The target is a conjugal transfer protein from the Pseudomonas syringae group, or possibly one domain of it, and the binder is an 80-residue minibinder.

Target sequence: MSSVALSTIALTFACASLTMLGEPCHAETMVFTNQANPVFNTGNAKIVFVDAVEALEAQISEGLPADPSQAAAEAKRRMEGPSGRRFINGMRDAQQGVADAWSLQVEKLPAVVVDRAYVTYGISDVGAAEQLIASSREARKP

Starting binder: QEITLSDLFSALGGLPPSPLKYDSEEEMKENLEKAIKAIKKFFNTDDDEIAYLLGLNYALKQGMPPEIAKKLIDEILKEQ

Backbone model:
């Protein structure tokens, strides 16, 4: 059932064209939300909390002394230890999440984004949002 | 809970005050340069990752578009 000679030329073009992608060739769901808008039924979706930056800052700052010199010394110690490593690693991910929300022009929360191209707003059931998007994509014009 | 890490930098390190609105990328870069210098001085470090992440945190709190902020911070850290 396959034409090897024609397939070789077409596969070469298709592979070059289908190197498509910098990203894996499977559908991806991203959810953008915050603590005020919990989501559920998330499956394998990547959940992005756009308020994670504020939460991480609050966590590393908890219990800092009121005296500025003492607070500075304590902040330096935390940054050099395990909590600092968690803060740095968490901040890297949180900032990327904010950048992704900007790049995808997310305007409302919660947002369910499929394939970086389709979005629902205000649907906290992620599976339901995915189904709504899938149904919309299947409803091609006759 | 008044004192956050950002408040501390502002109080001790001279992070620039926030304008209500940035007029240009040059203004953003000028403020980011000041913030990054303050961060590096505060931690007494040449660690560009710490400066990058805390500088970007400052930029996001200022309402800078993340792609622009990332670019400007990369430029600043290259110039050192």
């Amino acid at each position: 059932m396959s034409s090897v000679a024609l397939s070789t030329i077409a596969l070469t073009f298709a592979c070059a064209s289908l190197t498509m992608l910098g990203e894996p060739c499977h559908a991806e769901t991203m959810v953008f939300t915050n603590q005020a808008n919990p989501v559920f039924n998330t499956g394998n979706a990547k959940i992005v909390f756009v308020d994670a930056v504020e939460a991480l800052e609050a966590q590393i700052s908890e219990g800092l002394p009121a005296d500025p010199s003492q607070a500075a010394a304590e902040a330096k110690r935390r940054m050099e230890g395990p909590s600092g490593r968690r803060f740095i690693n968490g901040m890297r991910d949180a900032q990327q999440g904010v950048a992704d929300a900007w790049s995808l022009q997310v305007e409302k929360l919660p947002a369910v984004v499929v394939d970086r191209a389709y979005v629902t707003y205000g649907i906290s059931d992620v599976g339901a949002a995915e189904q709504l998007i899938a149904s919309s994509r299947e409803a091609r014009k006759p | 809970q008044e004192i956050t890490l950002s408040d501390l930098f502002s109080a001790l390190g001279g992070l620039p005050p926030s304008p209500l609105k940035y007029d240009s990328e040059e203004e953003m870069k000028e403020n980011l340069e000041k913030a990054i210098k303050a961060i590096k001085k505060f931690f007494n470090t040449d660690d560009d990752e710490i400066a990058y992440l805390l500088g970007l945190n400052y930029a996001l709190k200022q309402g800078m578009p993340p792609e622009i902020a990332k670019k400007l911070i990369d430029e600043i850290l290259k110039e050192q």

The site is mostly helical, running from target V53 to W102 with a loop at G63 to A66, and mixes nonpolar side chains with charged and polar ones. Every structure and binding effect here is a computed estimate, and none has been measured. Each variant is compared with the parent sequence, the best design so far.

Problem: How would you characterise the impact of S6A+F43L on the bound state?

Solution: It is predicted to be destabilised. Alanine cannot keep the hydrogen bonds that binder S6 makes to target E57, and binder T4 loses E57 too. In helix 2, F43 lies against target K76 and M79, whereas the smaller leucine reaches only M79. Either mutation could be responsible.

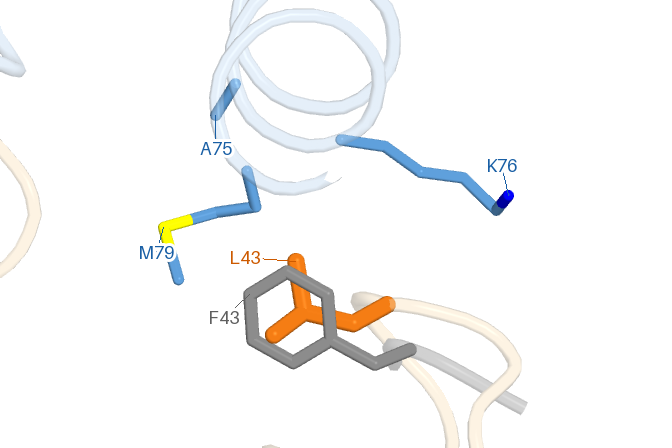
F43L beside target A75, K76 and M79, with the old side chain gray, the new one orange and target residues blue. Throughout, dashed lines are the polar contacts of just the one model drawn; some don't hold up in repeat predictions, and the text doesn't count them.

Problem: Would L5V be a gain or a loss for binding?

Solution: Neither, by prediction. At the start of binder helix 1, valine gives up leucine's contact with target F87 but keeps the backbone hydrogen bond to target S61. Reaching F87 from here seems optional.

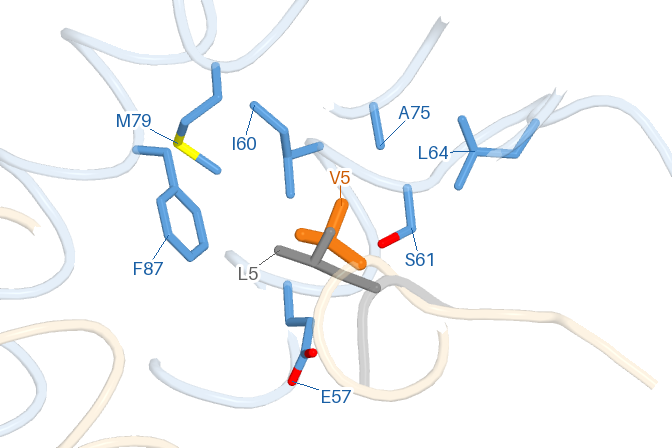
L5V among target E57, I60, S61, L64, A75, M79 and F87.

Problem: Does T4D+L5S+S6K reduce the binder's affinity?

Solution: Yes, predicted affinity falls sharply. All three positions let go of the target, giving up their contacts with E57, S61 and F87. The binder repositions and its L8 leaves target A71 and A72, although its N57 gains a hydrogen bond to target E57. Stripping this whole stretch of contacts probably unmoors helix 1.

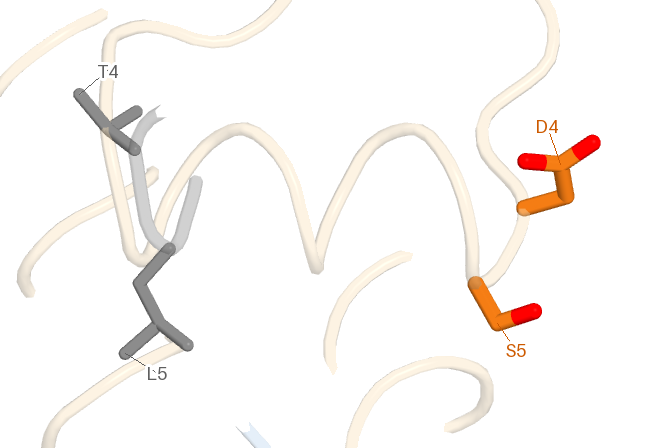
L5S and T4D, with the old binder laid onto the new pose and no target residue near enough to draw.

Problem: Would E2K be considered an affinity-maturing change?

Solution: No, predicted affinity stays flat. Neither residue holds a lasting target contact from the binder's N-terminal loop, which may be why reversing the charge matters little.

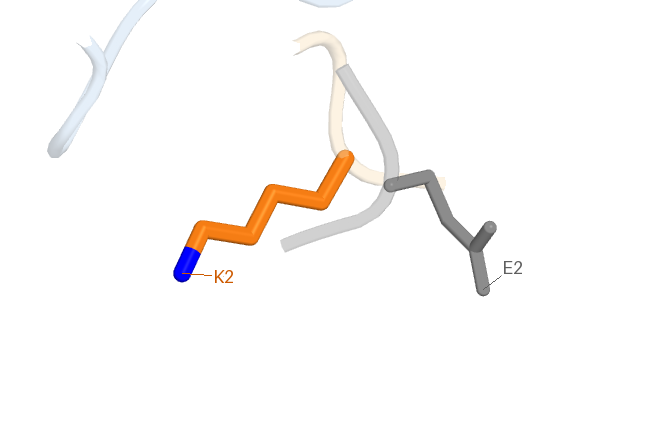
E2K, with no target residue within drawing range.

Problem: Could you help me check whether S6K+L12F+L53H binds better than the parent sequence?

Solution: They are predicted to be on par. In helix 3, histidine keeps leucine's contacts with target I88, R92 and Q95 and adds a hydrogen bond to Q95. K6 loses target E57, while F12 reaches target V98 in place of L12's faint contact with P68 and A72. The binder resettles, bringing its F9 against target E57, I60 and F87 as its T4 and L5 detach. Gains and losses may cancel.

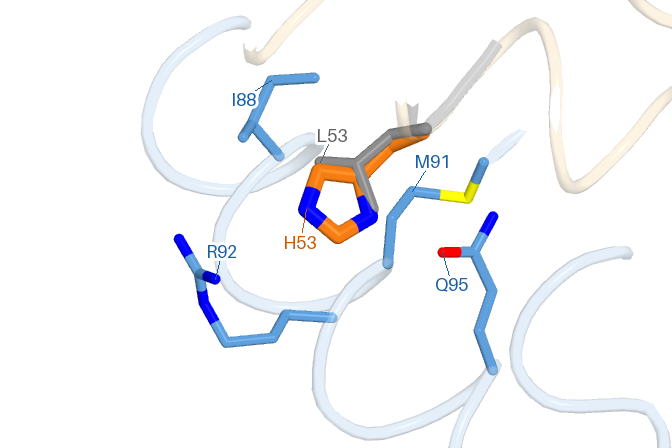
L53H with target I88, M91, R92 and Q95.

Problem: Is L8I favourable or unfavourable for binding?

Solution: It looks neutral in the model. Both isomers cover target A71 and A72 from helix 1, so this small nonpolar patch seems to accept either shape. New contacts from binder I3 to target A71 and binder L53 to target M91 bring no clear benefit.

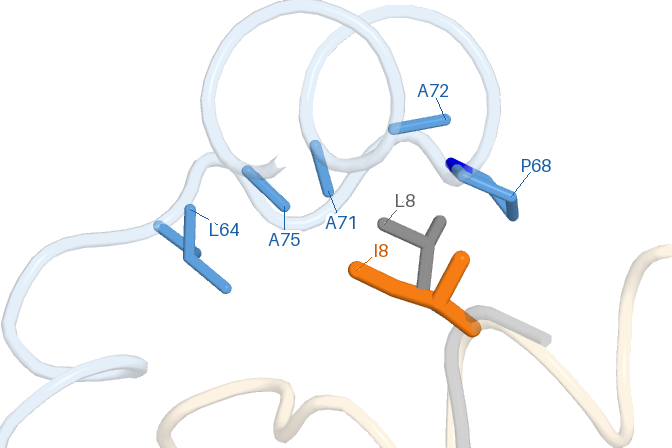
L8I near target L64, P68, A71, A72 and A75.

Problem: How does L54F affect the bound state?

Solution: The model predicts destabilisation. From helix 3, the ring keeps leucine's contact with target F87 and adds M79, and binder L53 reaches target M91. However, the binder moves, and its T4 and L5 lose target E57, S61 and F87. In this parent sequence, the extra bulk seems to come at the expense of the N-terminal contacts.

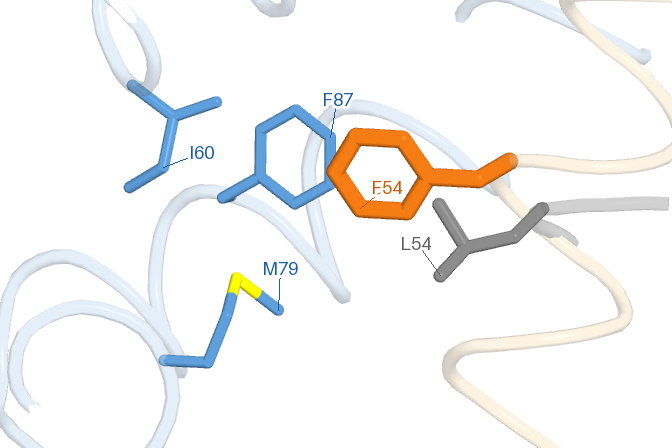
L54F beside target I60, M79 and F87.

Problem: Would A11I+L53V be a gain or a loss?

Solution: A large predicted gain, and this variant becomes the parent sequence. V53 keeps leucine's contacts with target I88 and R92 and the backbone hydrogen bond to Q95, and adds M91. Binder N57 also meets M91, and binder E49 forms a salt bridge with target R85. Position 11 has no stable target contact before or after. The shorter valine may let helix 3 sit more snugly, but neither mutation is tested alone.

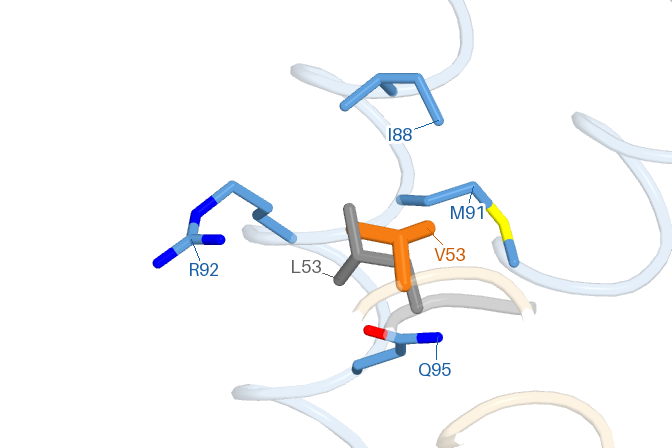
L53V against target I88, M91, R92 and Q95.

Problem: Does L5V reduce affinity in this new parent sequence?

Solution: No, predicted affinity is about the same. Valine keeps the backbone bond to target S61 and trades F87 for I60 and A75, one nonpolar contact for another. Binder N57 gains a hydrogen bond to target E57, while binder L8 loses target A72.

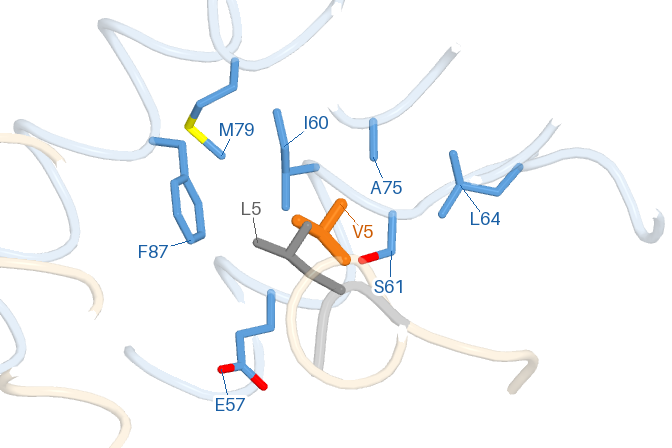
L5V surrounded by target E57, I60, S61, L64, A75, M79 and F87.

Problem: Would L56A+G63A count as affinity maturation?

Solution: No, it erodes predicted affinity. Binder L56 in helix 3 rests against target Q95, which alanine only grazes. Binder loop position 63 just brushes target W102 either way. Lost packing is a plausible cause, but so is replacing a flexible loop glycine.

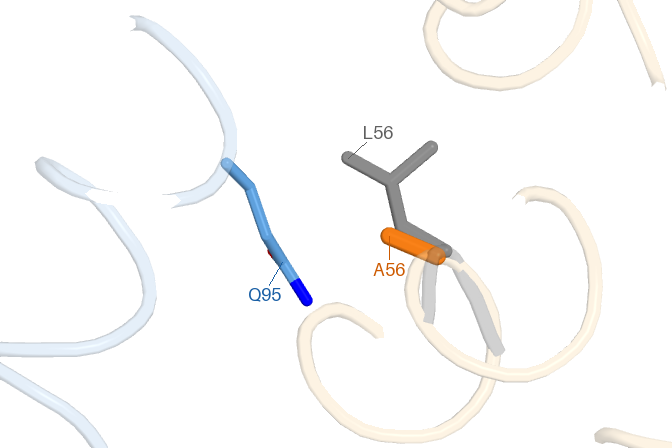
L56A next to target Q95.

Problem: Could you check whether T4W+S6K is a better binder than the parent sequence?

Solution: The prediction puts them level. Where T4 only skims target E57 and S61, the broad tryptophan lies against E57 and A58. K6 gives up serine's hydrogen bonds to target E57, while binder N57 gains one. Those serine bonds appear replaceable when other contacts form.

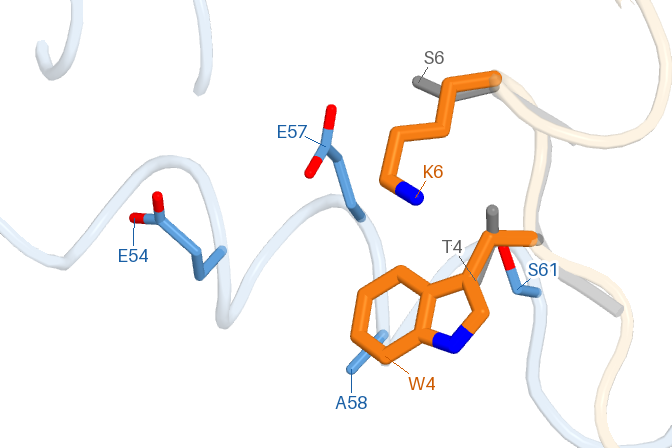
T4W and S6K near target E54, E57, A58 and S61.

Problem: Is G55T favourable or unfavourable?

Solution: Neither, as modelled. Although position 55 lies in binder helix 3, neither glycine nor threonine engages the target, and the added side chain seems to be tolerated.

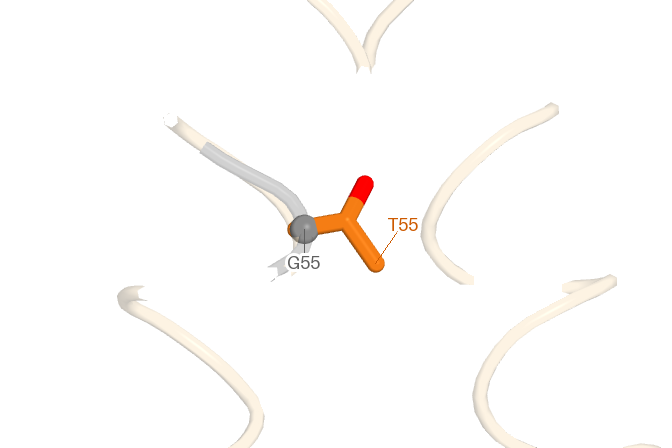
G55T, with no target residue near enough to show.

Problem: What does L5V+F9L+N44D do to the bound state?

Solution: It is predicted to stabilise it, and all three mutations enter the parent sequence. V5 keeps the bond to target S61 but loses F87, and binder L8 loses target A72. Positions 9, in helix 1, and 44, in a loop, have no lasting target contact before or after, so the contacts do not explain the gain. L5V alone is neutral, which suggests a role for F9L, N44D or the combination.

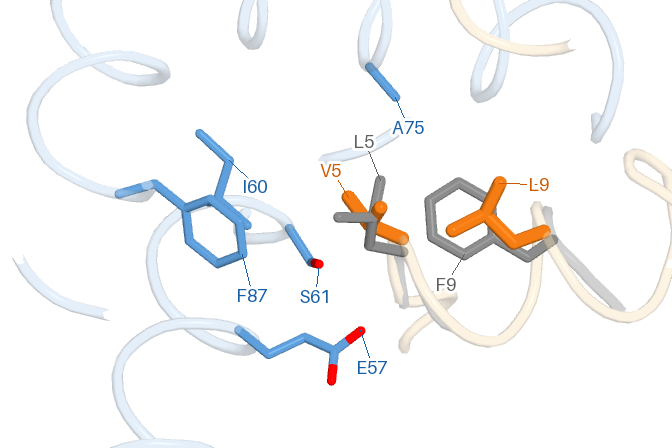
L5V and F9L with target E57, I60, S61, A75 and F87.

Problem: Would K78A be a gain or a loss?

Solution: Neither is predicted. This position in binder helix 4 stays clear of the target with either residue, and a new contact between binder I3 and target L64 makes no evident difference.

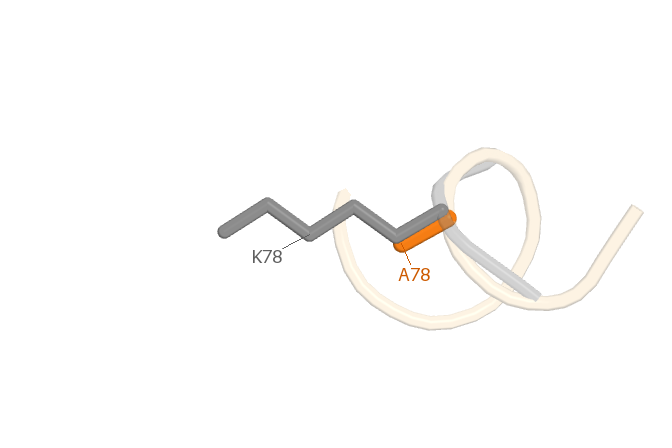
K78A, with no target residue close enough to draw.

Problem: Does E49K+L54F reduce affinity?

Solution: No, computed affinity holds about steady. Binder E49 lies against target I88 and R92, whereas lysine, now sharing arginine's charge, only brushes I88. F54 again adds target M79 to F87. Binder V5 gains target A75, while binder T4, N57 and L60 lose target E57, M91 and Q95 respectively. The effect of F54 may depend on its surroundings, since both the parent sequence and the accompanying mutation differ from its earlier test.

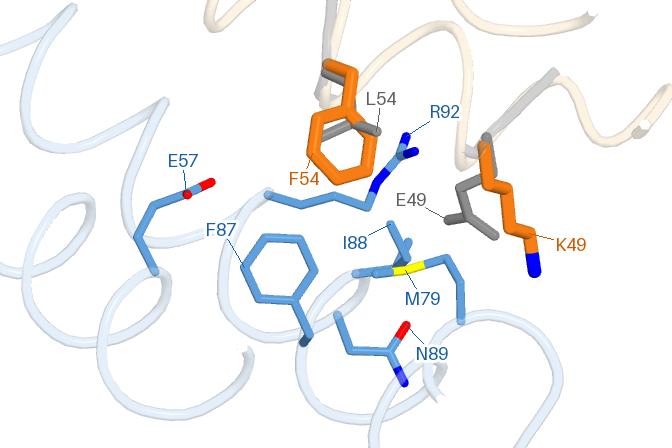
E49K and L54F with target E57, M79, F87, I88, N89 and R92.

Problem: Would F42V be considered affinity-maturing?

Solution: Yes, predicted affinity rises, and the mutation is kept. In helix 2, F42 contacts target A72 and K76, with a backbone hydrogen bond to K76, while valine merely grazes A72. Binder F43 loses target K76 and binder I50 loses target I88. In exchange, binder L8 gains target P68 and A72, and binder I3 gains target L64. Removing the ring may make room for helix 1 to settle against the target.

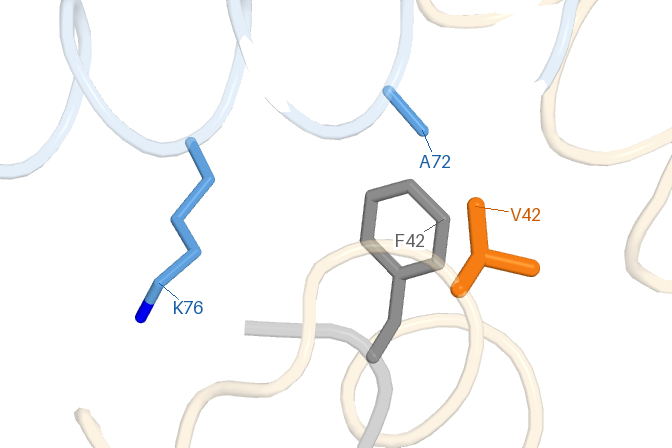
F42V beside target A72 and K76.

This last variant is the best overall. It carries L5V+F9L+A11I+F42V+N44D+L53V and is predicted to bind far better than the start, with a confidently modelled interface.

Final binder: QEITVSDLLSILGGLPPSPLKYDSEEEMKENLEKAIKAIKKVFDTDDDEIAYVLGLNYALKQGMPPEIAKKLIDEILKEQ

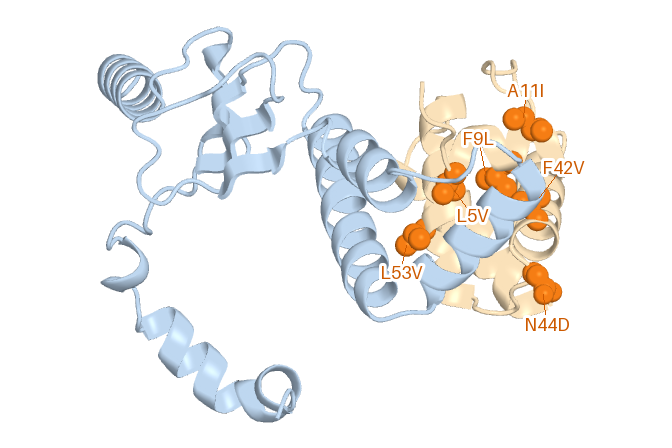
The final complex, with the target pale blue, the binder pale orange and side chains that differ from the start as orange spheres.

For this target, the predictions favour a nonpolar face on binder helix 3. V53 meets target I88 and M91, L54 meets M79 and F87, and L56 and L60 lie along Q95. Compact valine at 53, introduced together with isoleucine at 11, accompanies the largest predicted gain. In helix 2, they favour valine over phenylalanine at 42, beside an F43 that covers target A72, A75 and M79. Helix 1 takes leucine or valine at 5, bonded through its backbone to target S61, and aliphatic residues at 8, 11 and 12 around target P68.

Other contacts in the final model are never tested alone. Binder P65 and P66 rest on target W102, and binder S6, N57 and K61 bond to target E57. Binder D44, E49 and K70 pair with target K76, R85 and Q96 respectively.

The predictions argue most strongly against making positions 4 to 6 polar or charged all at once. They also disfavour the pairs S6A+F43L and L56A+G63A, and give no reason to enlarge L54. Extra contacts alone do not guarantee better predicted binding here, and a smaller side chain can help, apparently by letting its neighbours fit.